The antibody covers a mixed patch on its target, a DUF5615 family PIN-like protein from Devosia: greasy side chains on a helical stretch, with acidic and basic residues around them. Both antibody chains share the work. The heavy chain sits over one end of the greasy stretch and reaches into nearby loops, while the light chain covers the other end and its charged neighbors. Everything below, structures and outcomes alike, is a computer model's reading of the interface; nothing here has been measured in a lab.

Target sequence: MRFLIDAQLPTHLAAHLSAKGCPATHIFEHLDPQAADVEIARLANVLGCCVVSKDADFVALVDRGLLDHTLVQVRLPNLKKPELLLRVDLAWDDVVSAVRRKARIVEIR

Starting antibody, heavy and light variable domains: VH: EVQLVESGGGLVQPGGSLRLSCAASGFTIGPGQMHWVRQAPGKGLEWVASIFTDSGRTYYADSVKGRFTISADTSKNTAYLQMNSLRAEDTAVYYCARLEITWKGAYIDYWGQGTLVTVSS VL: DIQMTQSPSSLSASVGDRVTITCRASQSVGKVAAWYQQKPGKAPKLLIYSASKLASGVPSRFSGSRSGTDFTLTISSLQPEDFATYYCQQIFSFPLTFGQGTKVEIK

This is the structural model for those sequences.
Amino acid sequence: MRFLIDAQLPTHLAAHLSAKGCPATHIFEHLDPQAADVEIARLANVLGCCVVSKDADFVALVDRGLLDHTLVQVRLPNLKKPELLLRVDLAWDDVVSAVRRKARIVEIR
Amino acid sequence: EVQLVESGGGLVQPGGSLRLSCAASGFTIGPGQMHWVRQAPGKGLEWVASIFTDSGRTYYADSVKGRFTISADTSKNTAYLQMNSLRAEDTAVYYCARLEITWKGAYIDYWGQGTLVTVSS
Amino acid sequence: DIQMTQSPSSLSASVGDRVTITCRASQSVGKVAAWYQQKPGKAPKLLIYSASKLASGVPSRFSGSRSGTDFTLTISSLQPEDFATYYCQQIFSFPLTFGQGTKVEIK
Repeated sequence: MRFLIDAQLPTHLAAHLSAKGCPATHIFEHLDPQAADVEIARLANVLGCCVVSKDADFVALVDRGLLDHTLVQVRLPNLKKPELLLRVDLAWDDVVSAVRRKARIVEIR
Repeated sequence: EVQLVESGGGLVQPGGSLRLSCAASGFTIGPGQMHWVRQAPGKGLEWVASIFTDSGRTYYADSVKGRFTISADTSKNTAYLQMNSLRAEDTAVYYCARLEITWKGAYIDYWGQGTLVTVSS
Repeated sequence: DIQMTQSPSSLSASVGDRVTITCRASQSVGKVAAWYQQKPGKAPKLLIYSASKLASGVPSRFSGSRSGTDFTLTISSLQPEDFATYYCQQIFSFPLTFGQGTKVEIK
């Protein structure tokens, strides 16, 4: 399973997930900073990536059938990087399980 | 020492079938993407099909949709291309390739040597 | 479908020349374009990914750049081993598409 990290999340999250054995890349490696959510969805589909985002607008893309892989919706407040990584780590087994079940959406709260 | 080795090419009549194999070594195809790309003699490269081995999702070029089936067997570390209803325009060298994702980007970094499929009366 | 249009289709150059090959995407592909080198009878070899990143083991005389939907491969000082056909590719959207190729001939 692979992950594409959206612009509102830090680039270090992609390195962090990759170090855990979950290949991940950040949208800034691929698209301009103001890329539309549909462009992010198209790329995620080609890369075989689950989108990881705080942007609730991606839920609408799931409903429209534009995301082929699980959406990981981050419903955390704006946290400093160390706390964000900790909260992601605490939820990560549940995220992996949901992706294996082919859930359309999994939330990190 | 990553390698991809295609096999199963050959001469076949129009309307016939072949199954190509792509055996991987030096990595596991399990959580990844495998692609088939073909090149007709003296022509450019054409993407044919992709499989995501985690989800089982597949994608096909319009020129082969309905006739070709991409699959993978993770226990044998091998991807396949089942080609049915072959036509003269399917004559090409068929390459398998892997798309790799790192935190720094995504790229197709490994290609096999290719296997020739000739569709001729 | 996204077309990738390469130019020129072929060129001849001398050892030491600067060679530039261009590729235009018919619509935005972000940075998600790659360049390959292919020698006769061999599989393609990745040179550049993400428009401008040099693949491992590729000589530094190769470089890539992007301006909007225009992508450029540059060989700063052509060497005899650079005789080959070069392809661009977008990996932004299915169907994945390649440019038509540019054959580089050494004078």

Residues are counted straight along each chain as shown, so antibody numbers differ from the usual schemes. In the starting model, heavy-chain F52, L99 and I101 and light-chain F94 and L96 gather around the target's V46 and L47. Heavy-chain R57 pairs with the target's D68, light-chain K53 with E29, and light-chain R66 with D32. Light-chain F92 lies across the target's L31, E39, R42 and L43. Each step applies one or two mutations to the running best, and they are carried forward only if the result is better.

What if light-chain K31, in CDR-L1, becomes tryptophan (K31W), together with S93G in light-chain CDR-L3?

Result: predicted binding is unchanged, so the running best stays. K31 uses its side chain to hydrogen-bond the target's F28 backbone, and W31 gives that up. It still lies against the target's H30, keeps the backbone pairing there, and adds contact with L31. The large aromatic ring probably makes up in surface what it loses in polarity. Position 93 touches the target only lightly either way.

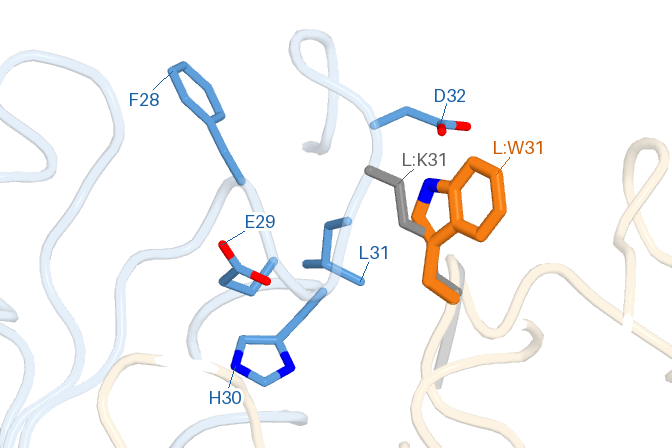
Light-chain K31W, with the old side chain in gray, the new one in orange and the target's F28, E29, H30, L31 and D32 in blue. The close-ups each come from a single predicted structure, whose polar contacts are dashed; the description keeps to bonds found in a majority of the models.

Does a negative charge at heavy-chain position 102, in CDR-H3, make a difference (T102D)?

Result: the modelled interface holds level, and the mutation is not kept. Residue 102 meets the target's T25 through its own backbone, and that hydrogen bond survives. Since the side chain makes no listed contact before or after, changing its charge plausibly matters little.

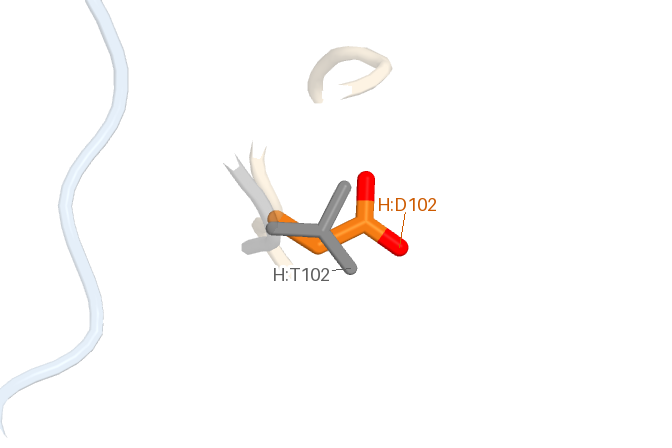
Heavy-chain T102D, where no target residue is close enough to be drawn.

Next door in CDR-H3 is a large tryptophan. What happens when heavy-chain W103 shrinks to serine (W103S)?

Result: predicted affinity neither rises nor falls, and the running best remains. W103 rests on the target's A14, A15 and S18 and pairs backbone to backbone with A24. S103 keeps only faint contact near A24, T25 and E29. Such a loss might be expected to hurt, and the contacts don't explain why it doesn't.

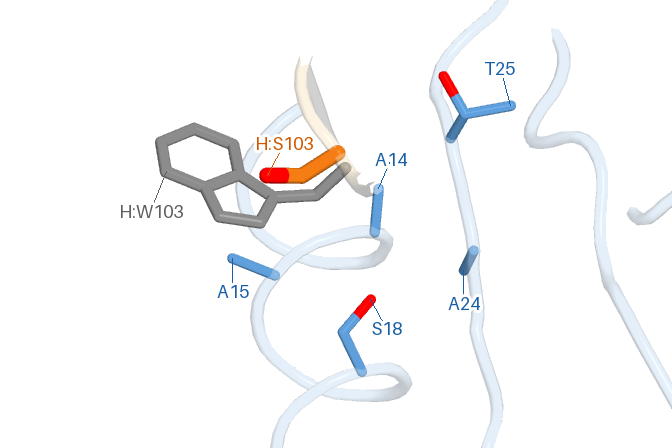
Heavy-chain W103S beside the target's A14, A15, S18, A24 and T25.

And if the same tryptophan becomes an acid instead (W103D)?

Result: no change in predicted binding, so W103 stays in the running best. D103 keeps the backbone pairing with the target's A24 and some contact with A14, but leaves A15 and S18. Taken with the serine variant, this suggests that the large aromatic side chain is not essential to the modelled interface.

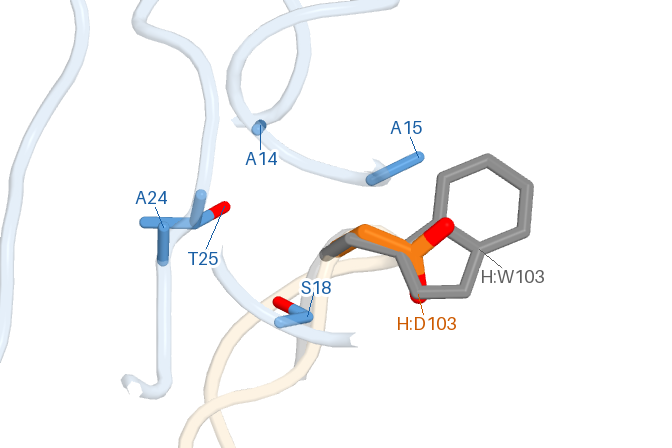
Heavy-chain W103D beside the target's A14, A15, S18, A24 and T25.

Can two light-chain loops change at once, with S28P in CDR-L1 and F94I in CDR-L3?

Result: the complex is predicted to be neither stabilized nor destabilized, and neither mutation is carried forward. S28 has only a slight contact with the target's E39, which P28 loses. At position 94, isoleucine still covers the target's V46, as one would expect of another greasy side chain. Nearby, light-chain L96 loses V46 and heavy-chain F52 loses L47, apparently without cost.

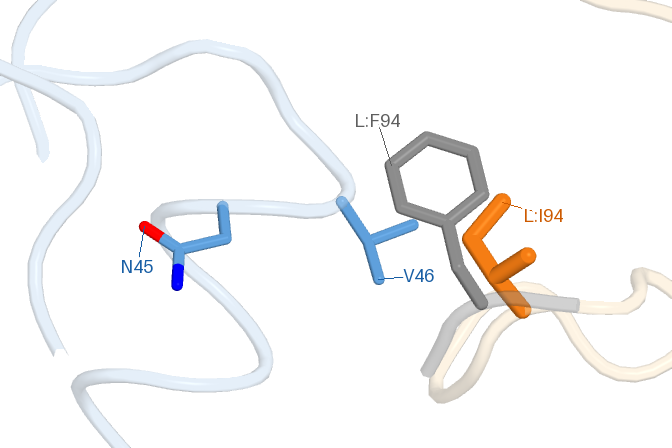
Light-chain F94I beside the target's N45 and V46.

What if CDR-L1 takes two bulkier residues, S28I and G30P in the light chain?

Result: the modelled interface deteriorates, and the pair is dropped. I28 no longer touches the target's E39. P30 gains contact with L31, but light-chain F92 loses its hold on L43. A greasy side chain is a poor partner for an acid like E39, which may contribute, though the step can't say which mutation does the harm.

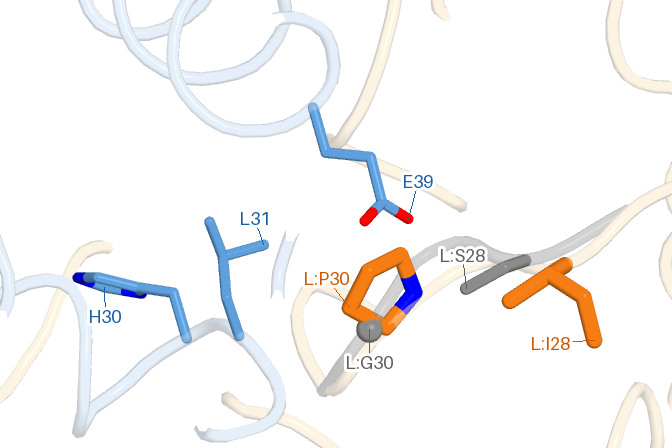
Light-chain S28I and G30P beside the target's H30, L31 and E39.

Does a positive charge at light-chain position 28 do better (S28R)?

Result: predicted binding is unchanged, and S28 is retained. The mutation does what its charge suggests: R28 forms a salt bridge with the target's E39, where serine has only a light touch. The new contact brings no predicted gain, a reminder that an extra salt bridge in a model is not automatically an advantage.

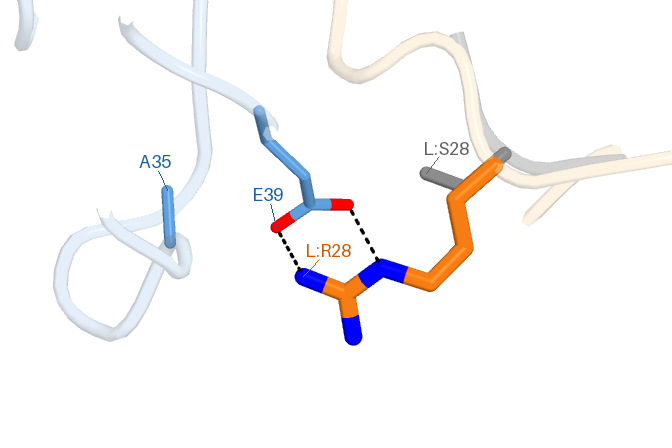
Light-chain S28R beside the target's A35 and E39.

What follows from making heavy-chain CDR-H3 more polar and light-chain CDR-L1 more acidic, with heavy-chain I101T plus light-chain G30E?

Result: these mutations are predicted to destabilize the complex, and the running best stands. The antibody shifts on the target. T101 hydrogen-bonds R2 and still touches L47, but loses T25. E30 reaches L31 yet sits near the target's D32 and E39, where like charges should repel. Heavy-chain R57 also loses its salt bridge with D68. The two mutations can't be separated here.

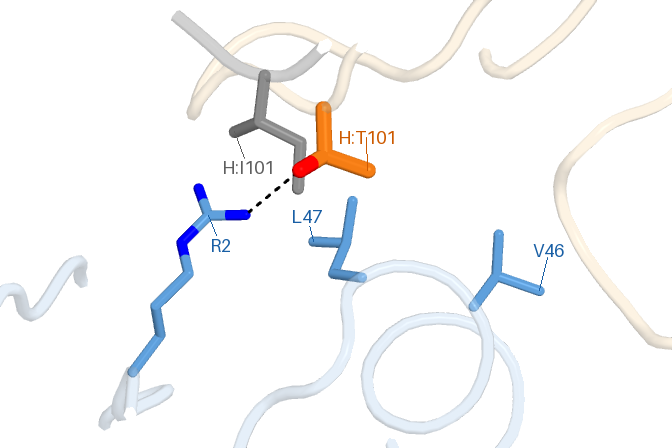
Heavy-chain I101T beside the target's R2, V46 and L47, with the old binder laid onto the new pose.

Is the hydroxyl of light-chain S50, in CDR-L2, worth keeping, or will alanine do (S50A)?

Result: predicted affinity stays where it was, and serine remains. Both residues make only a slight contact with the target's E29, so removing a small polar group probably costs little. Across the interface, heavy-chain F52 trades the target's L47 for N45, and heavy-chain D54 loses its hydrogen bond to the backbone of M1.

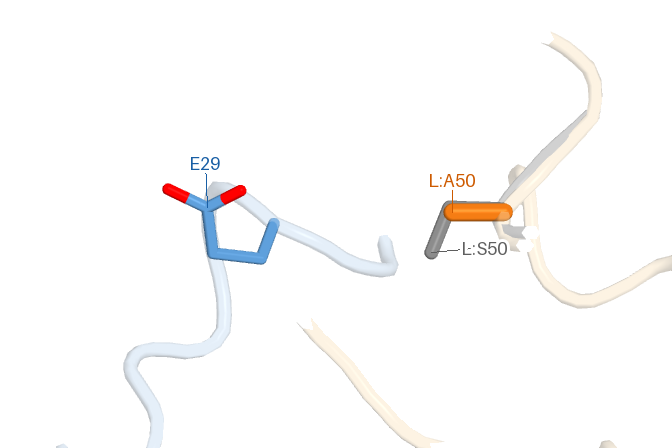
Light-chain S50A beside the target's E29.

Can two phenylalanines go at once, heavy-chain F52L in CDR-H2 and light-chain F92N in CDR-L3?

Result: the modelled interface comes out even, and both phenylalanines stay. L52 touches the target's V46, G48 and H69 only lightly. N92 gives up F92's broad contact with L31, E39, R42 and L43, keeping a backbone pairing with L43. Light-chain S28 and G30 both gain hydrogen bonds to E39, which may offset part of the loss.

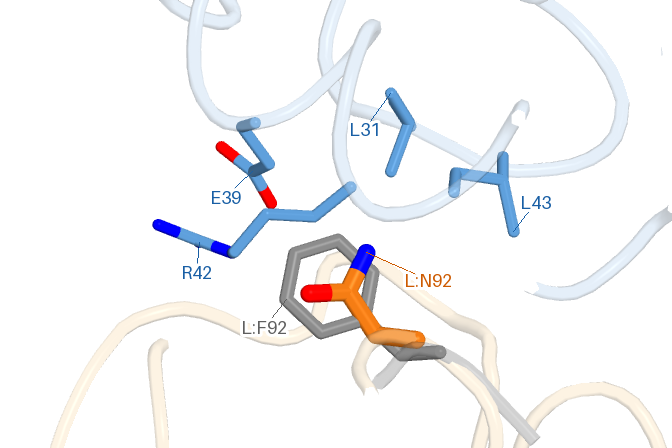
Light-chain F92N beside the target's L31, E39, R42 and L43.

Will lysine stand in for arginine at heavy-chain position 57, in CDR-H2 (R57K)?

Result: predicted binding is the same, and arginine is kept. R57 both lies against the target's D68 and forms a salt bridge with it. K57 keeps the contact but not the salt bridge. It still brings a positive charge next to an acid, which may be why the swap is tolerated.

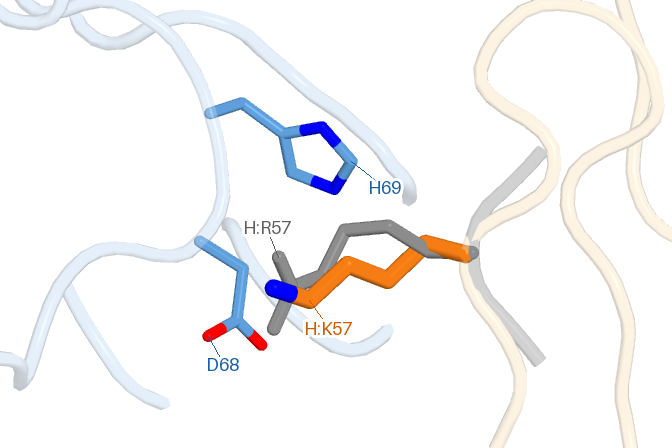
Heavy-chain R57K beside the target's D68 and H69.

What do heavy-chain P31R, in CDR-H1, and light-chain F94M, in CDR-L3, do together?

Result: no predicted gain or loss, so neither is adopted. P31 hydrogen-bonds the target's R2 through its backbone; R31 loses that bond and is left with a light touch, a positive charge facing another. M94 stays on the target's V46, as a flexible greasy side chain plausibly can, although light-chain L96 lets go of it.

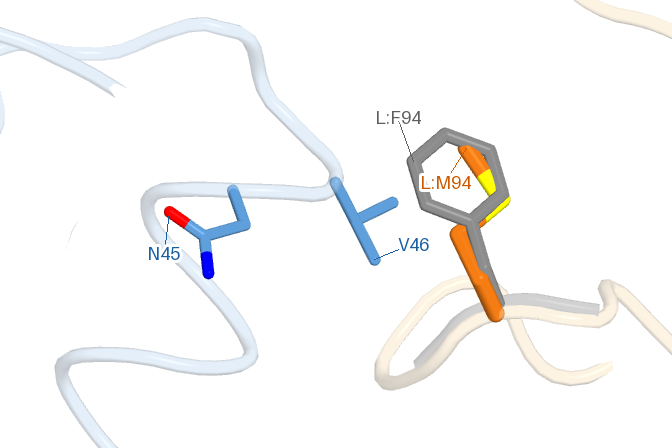
Light-chain F94M beside the target's N45 and V46.

What if light-chain F92 alone becomes glutamine (F92Q)?

Result: the modelled interface improves, and F92Q joins the running best. F92 covers the target's L31, E39, R42 and L43. Q92 replaces that with a side-chain hydrogen bond to the backbone of E39 and a backbone pairing with L43, while light-chain S28 gains a hydrogen bond to E39. A polar side chain likely suits this charged edge better than a phenyl ring. It wins even though heavy-chain F52, L99 and W103 each lose a contact.

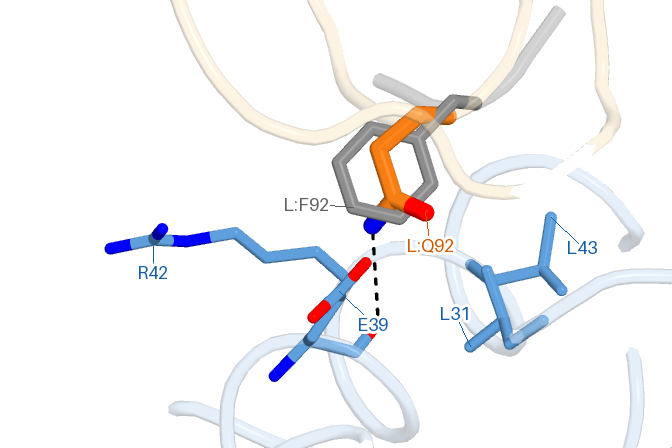
Light-chain F92Q beside the target's L31, E39, R42 and L43.

With Q92 in place, do more aromatics help, as heavy-chain S55F in CDR-H2 and light-chain I91Y in CDR-L3?

Result: predicted affinity does not move, and the running best keeps S55 and I91. F55 spreads over the target's C50, H69, V99 and K102, where serine has only light contact. Y91 still grazes L43 and V46 but leaves L47. The added contact area earns nothing in the prediction, and the contacts don't show why.

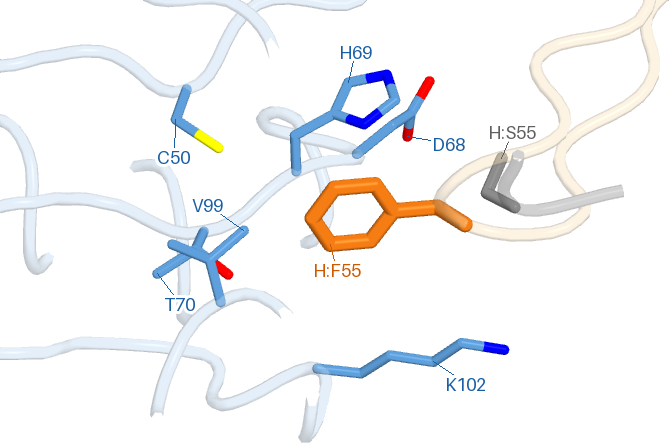
Heavy-chain S55F beside the target's C50, D68, H69, T70, V99 and K102.

What if the charge at light-chain K31 is reversed (K31D)?

Result: predicted binding is reduced, and lysine stays. D31 keeps the backbone pairing with the target's H30 but loses the side chain's contact with H30 and its hydrogen bond to the F28 backbone. It also places a negative charge in the neighborhood of the target's E29, which is probably unfavorable.

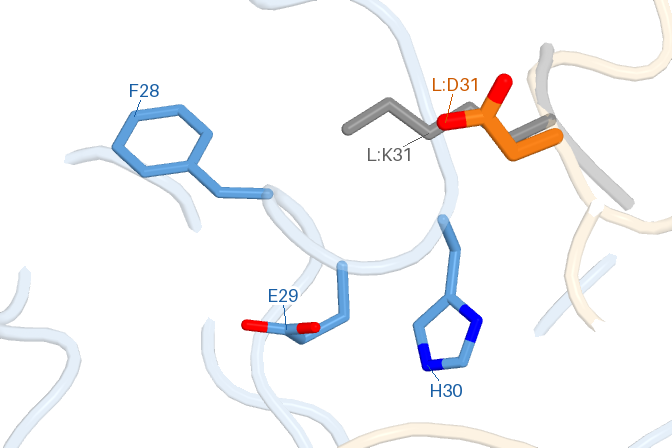
Light-chain K31D beside the target's F28, E29 and H30.

Can small changes between greasy side chains matter, with heavy-chain A106V in CDR-H3 and light-chain I91L in CDR-L3?

Result: the pair is predicted to stabilize the complex, and both mutations enter the running best beside F92Q. The contacts offer little explanation. V106 loses a faint touch on the target's H30 and L47, and L91 still only grazes L43 and V46. Light-chain Q92 now also lies against E39, but three hydrogen bonds or contacts elsewhere disappear. Credit belongs to the pair, not to either one.

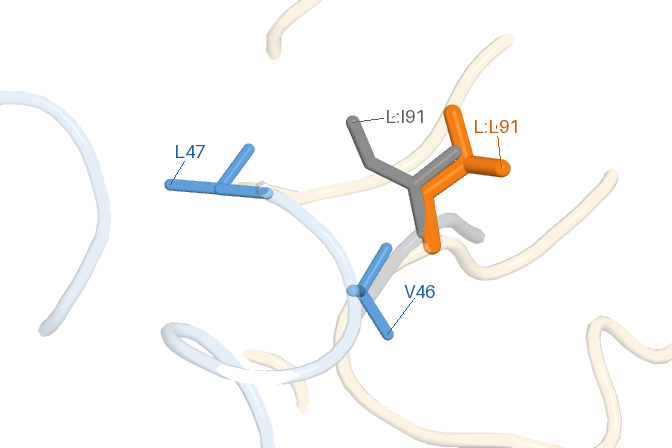
Light-chain I91L beside the target's V46 and L47.

Does the light chain accept V32T, in CDR-L1, along with F94L, in CDR-L3?

Result: the modelled interface deteriorates, and both are rejected. V32 touches the target's H30 and L43, and T32 keeps only H30. Threonine is more polar than valine, so it may suit greasy L43 less well. L94 still covers V46, and several heavy-chain contacts return, yet the prediction falls. The step does not isolate the cause.

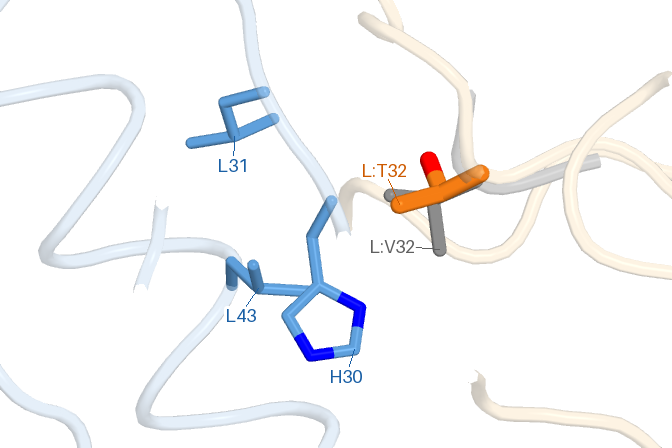
Light-chain V32T beside the target's H30, L31 and L43.

Do two conservative swaps, heavy-chain S55T in CDR-H2 and light-chain V29I in CDR-L1, shift anything?

Result: predicted binding is unchanged, and the running best stays as it is. T55 loses a faint contact with the target's K102. I29 lightly touches H30, L31 and E39, just as valine does. Neither position carries much of the interface, so a small change in size plausibly goes unnoticed.

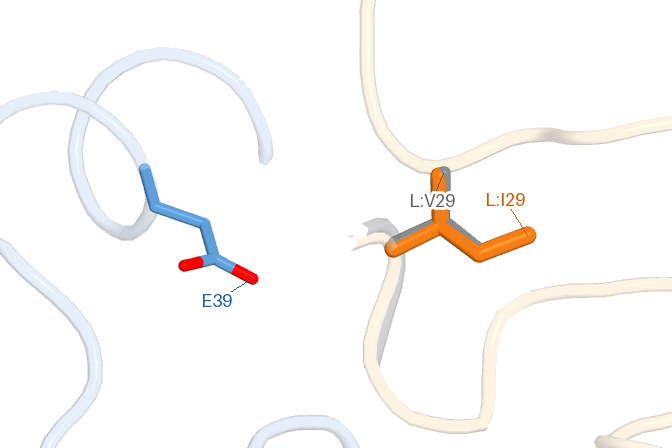
Light-chain V29I beside the target's E39.

The best design overall therefore carries three mutations, light-chain F92Q and I91L and heavy-chain A106V, and its modelled interface improves on the start.

Final design: VH: EVQLVESGGGLVQPGGSLRLSCAASGFTIGPGQMHWVRQAPGKGLEWVASIFTDSGRTYYADSVKGRFTISADTSKNTAYLQMNSLRAEDTAVYYCARLEITWKGVYIDYWGQGTLVTVSS VL: DIQMTQSPSSLSASVGDRVTITCRASQSVGKVAAWYQQKPGKAPKLLIYSASKLASGVPSRFSGSRSGTDFTLTISSLQPEDFATYYCQQLQSFPLTFGQGTKVEIK

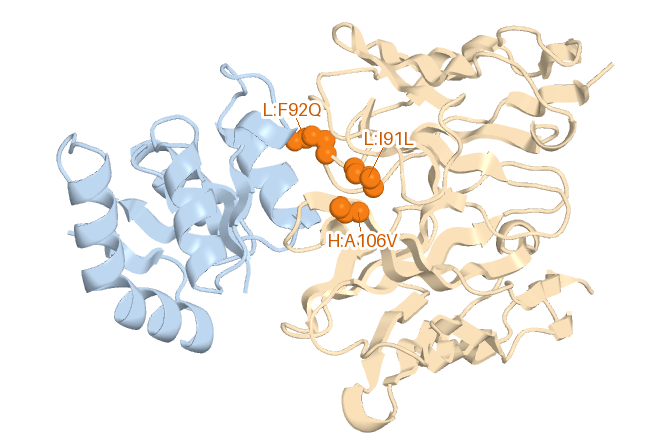
The whole final complex, with the target in pale blue, the binder in pale orange and the side chains that differ from the start as orange spheres.

What does this target want from a binder? The predictions favor a greasy center with polar and charged edges. At the center, heavy-chain F52 and I101 and light-chain F94 and L96 meet the target's V46 and L47. Position 94 keeps its V46 contact as isoleucine, methionine or leucine, though the leucine came in a pair that did worse. Light-chain V32 serves L43 and H30, and a greasy residue looks safer there, with the same caution about pairing.

At the edge, light-chain position 92 gives the clearest lesson: glutamine, which can hydrogen-bond near E39, is favored over phenylalanine, while asparagine, tested only alongside another mutation, brings no gain. Light-chain position 31 does well with lysine and tolerates tryptophan, but not aspartate. Heavy-chain R57 and Y59 both meet D68, and a positive residue at 57 seems sufficient.

What the predictions advise against is negative charge on the light chain near E29, D32 and E39. K31D shows this alone; G30E only hints at it, since it came with I101T. Acids at heavy-chain positions 102 and 103 are tolerated, so the warning is local. Extra bulk is no sure gain either: heavy-chain S55F adds contacts without benefit, and W103 can shrink without predicted loss.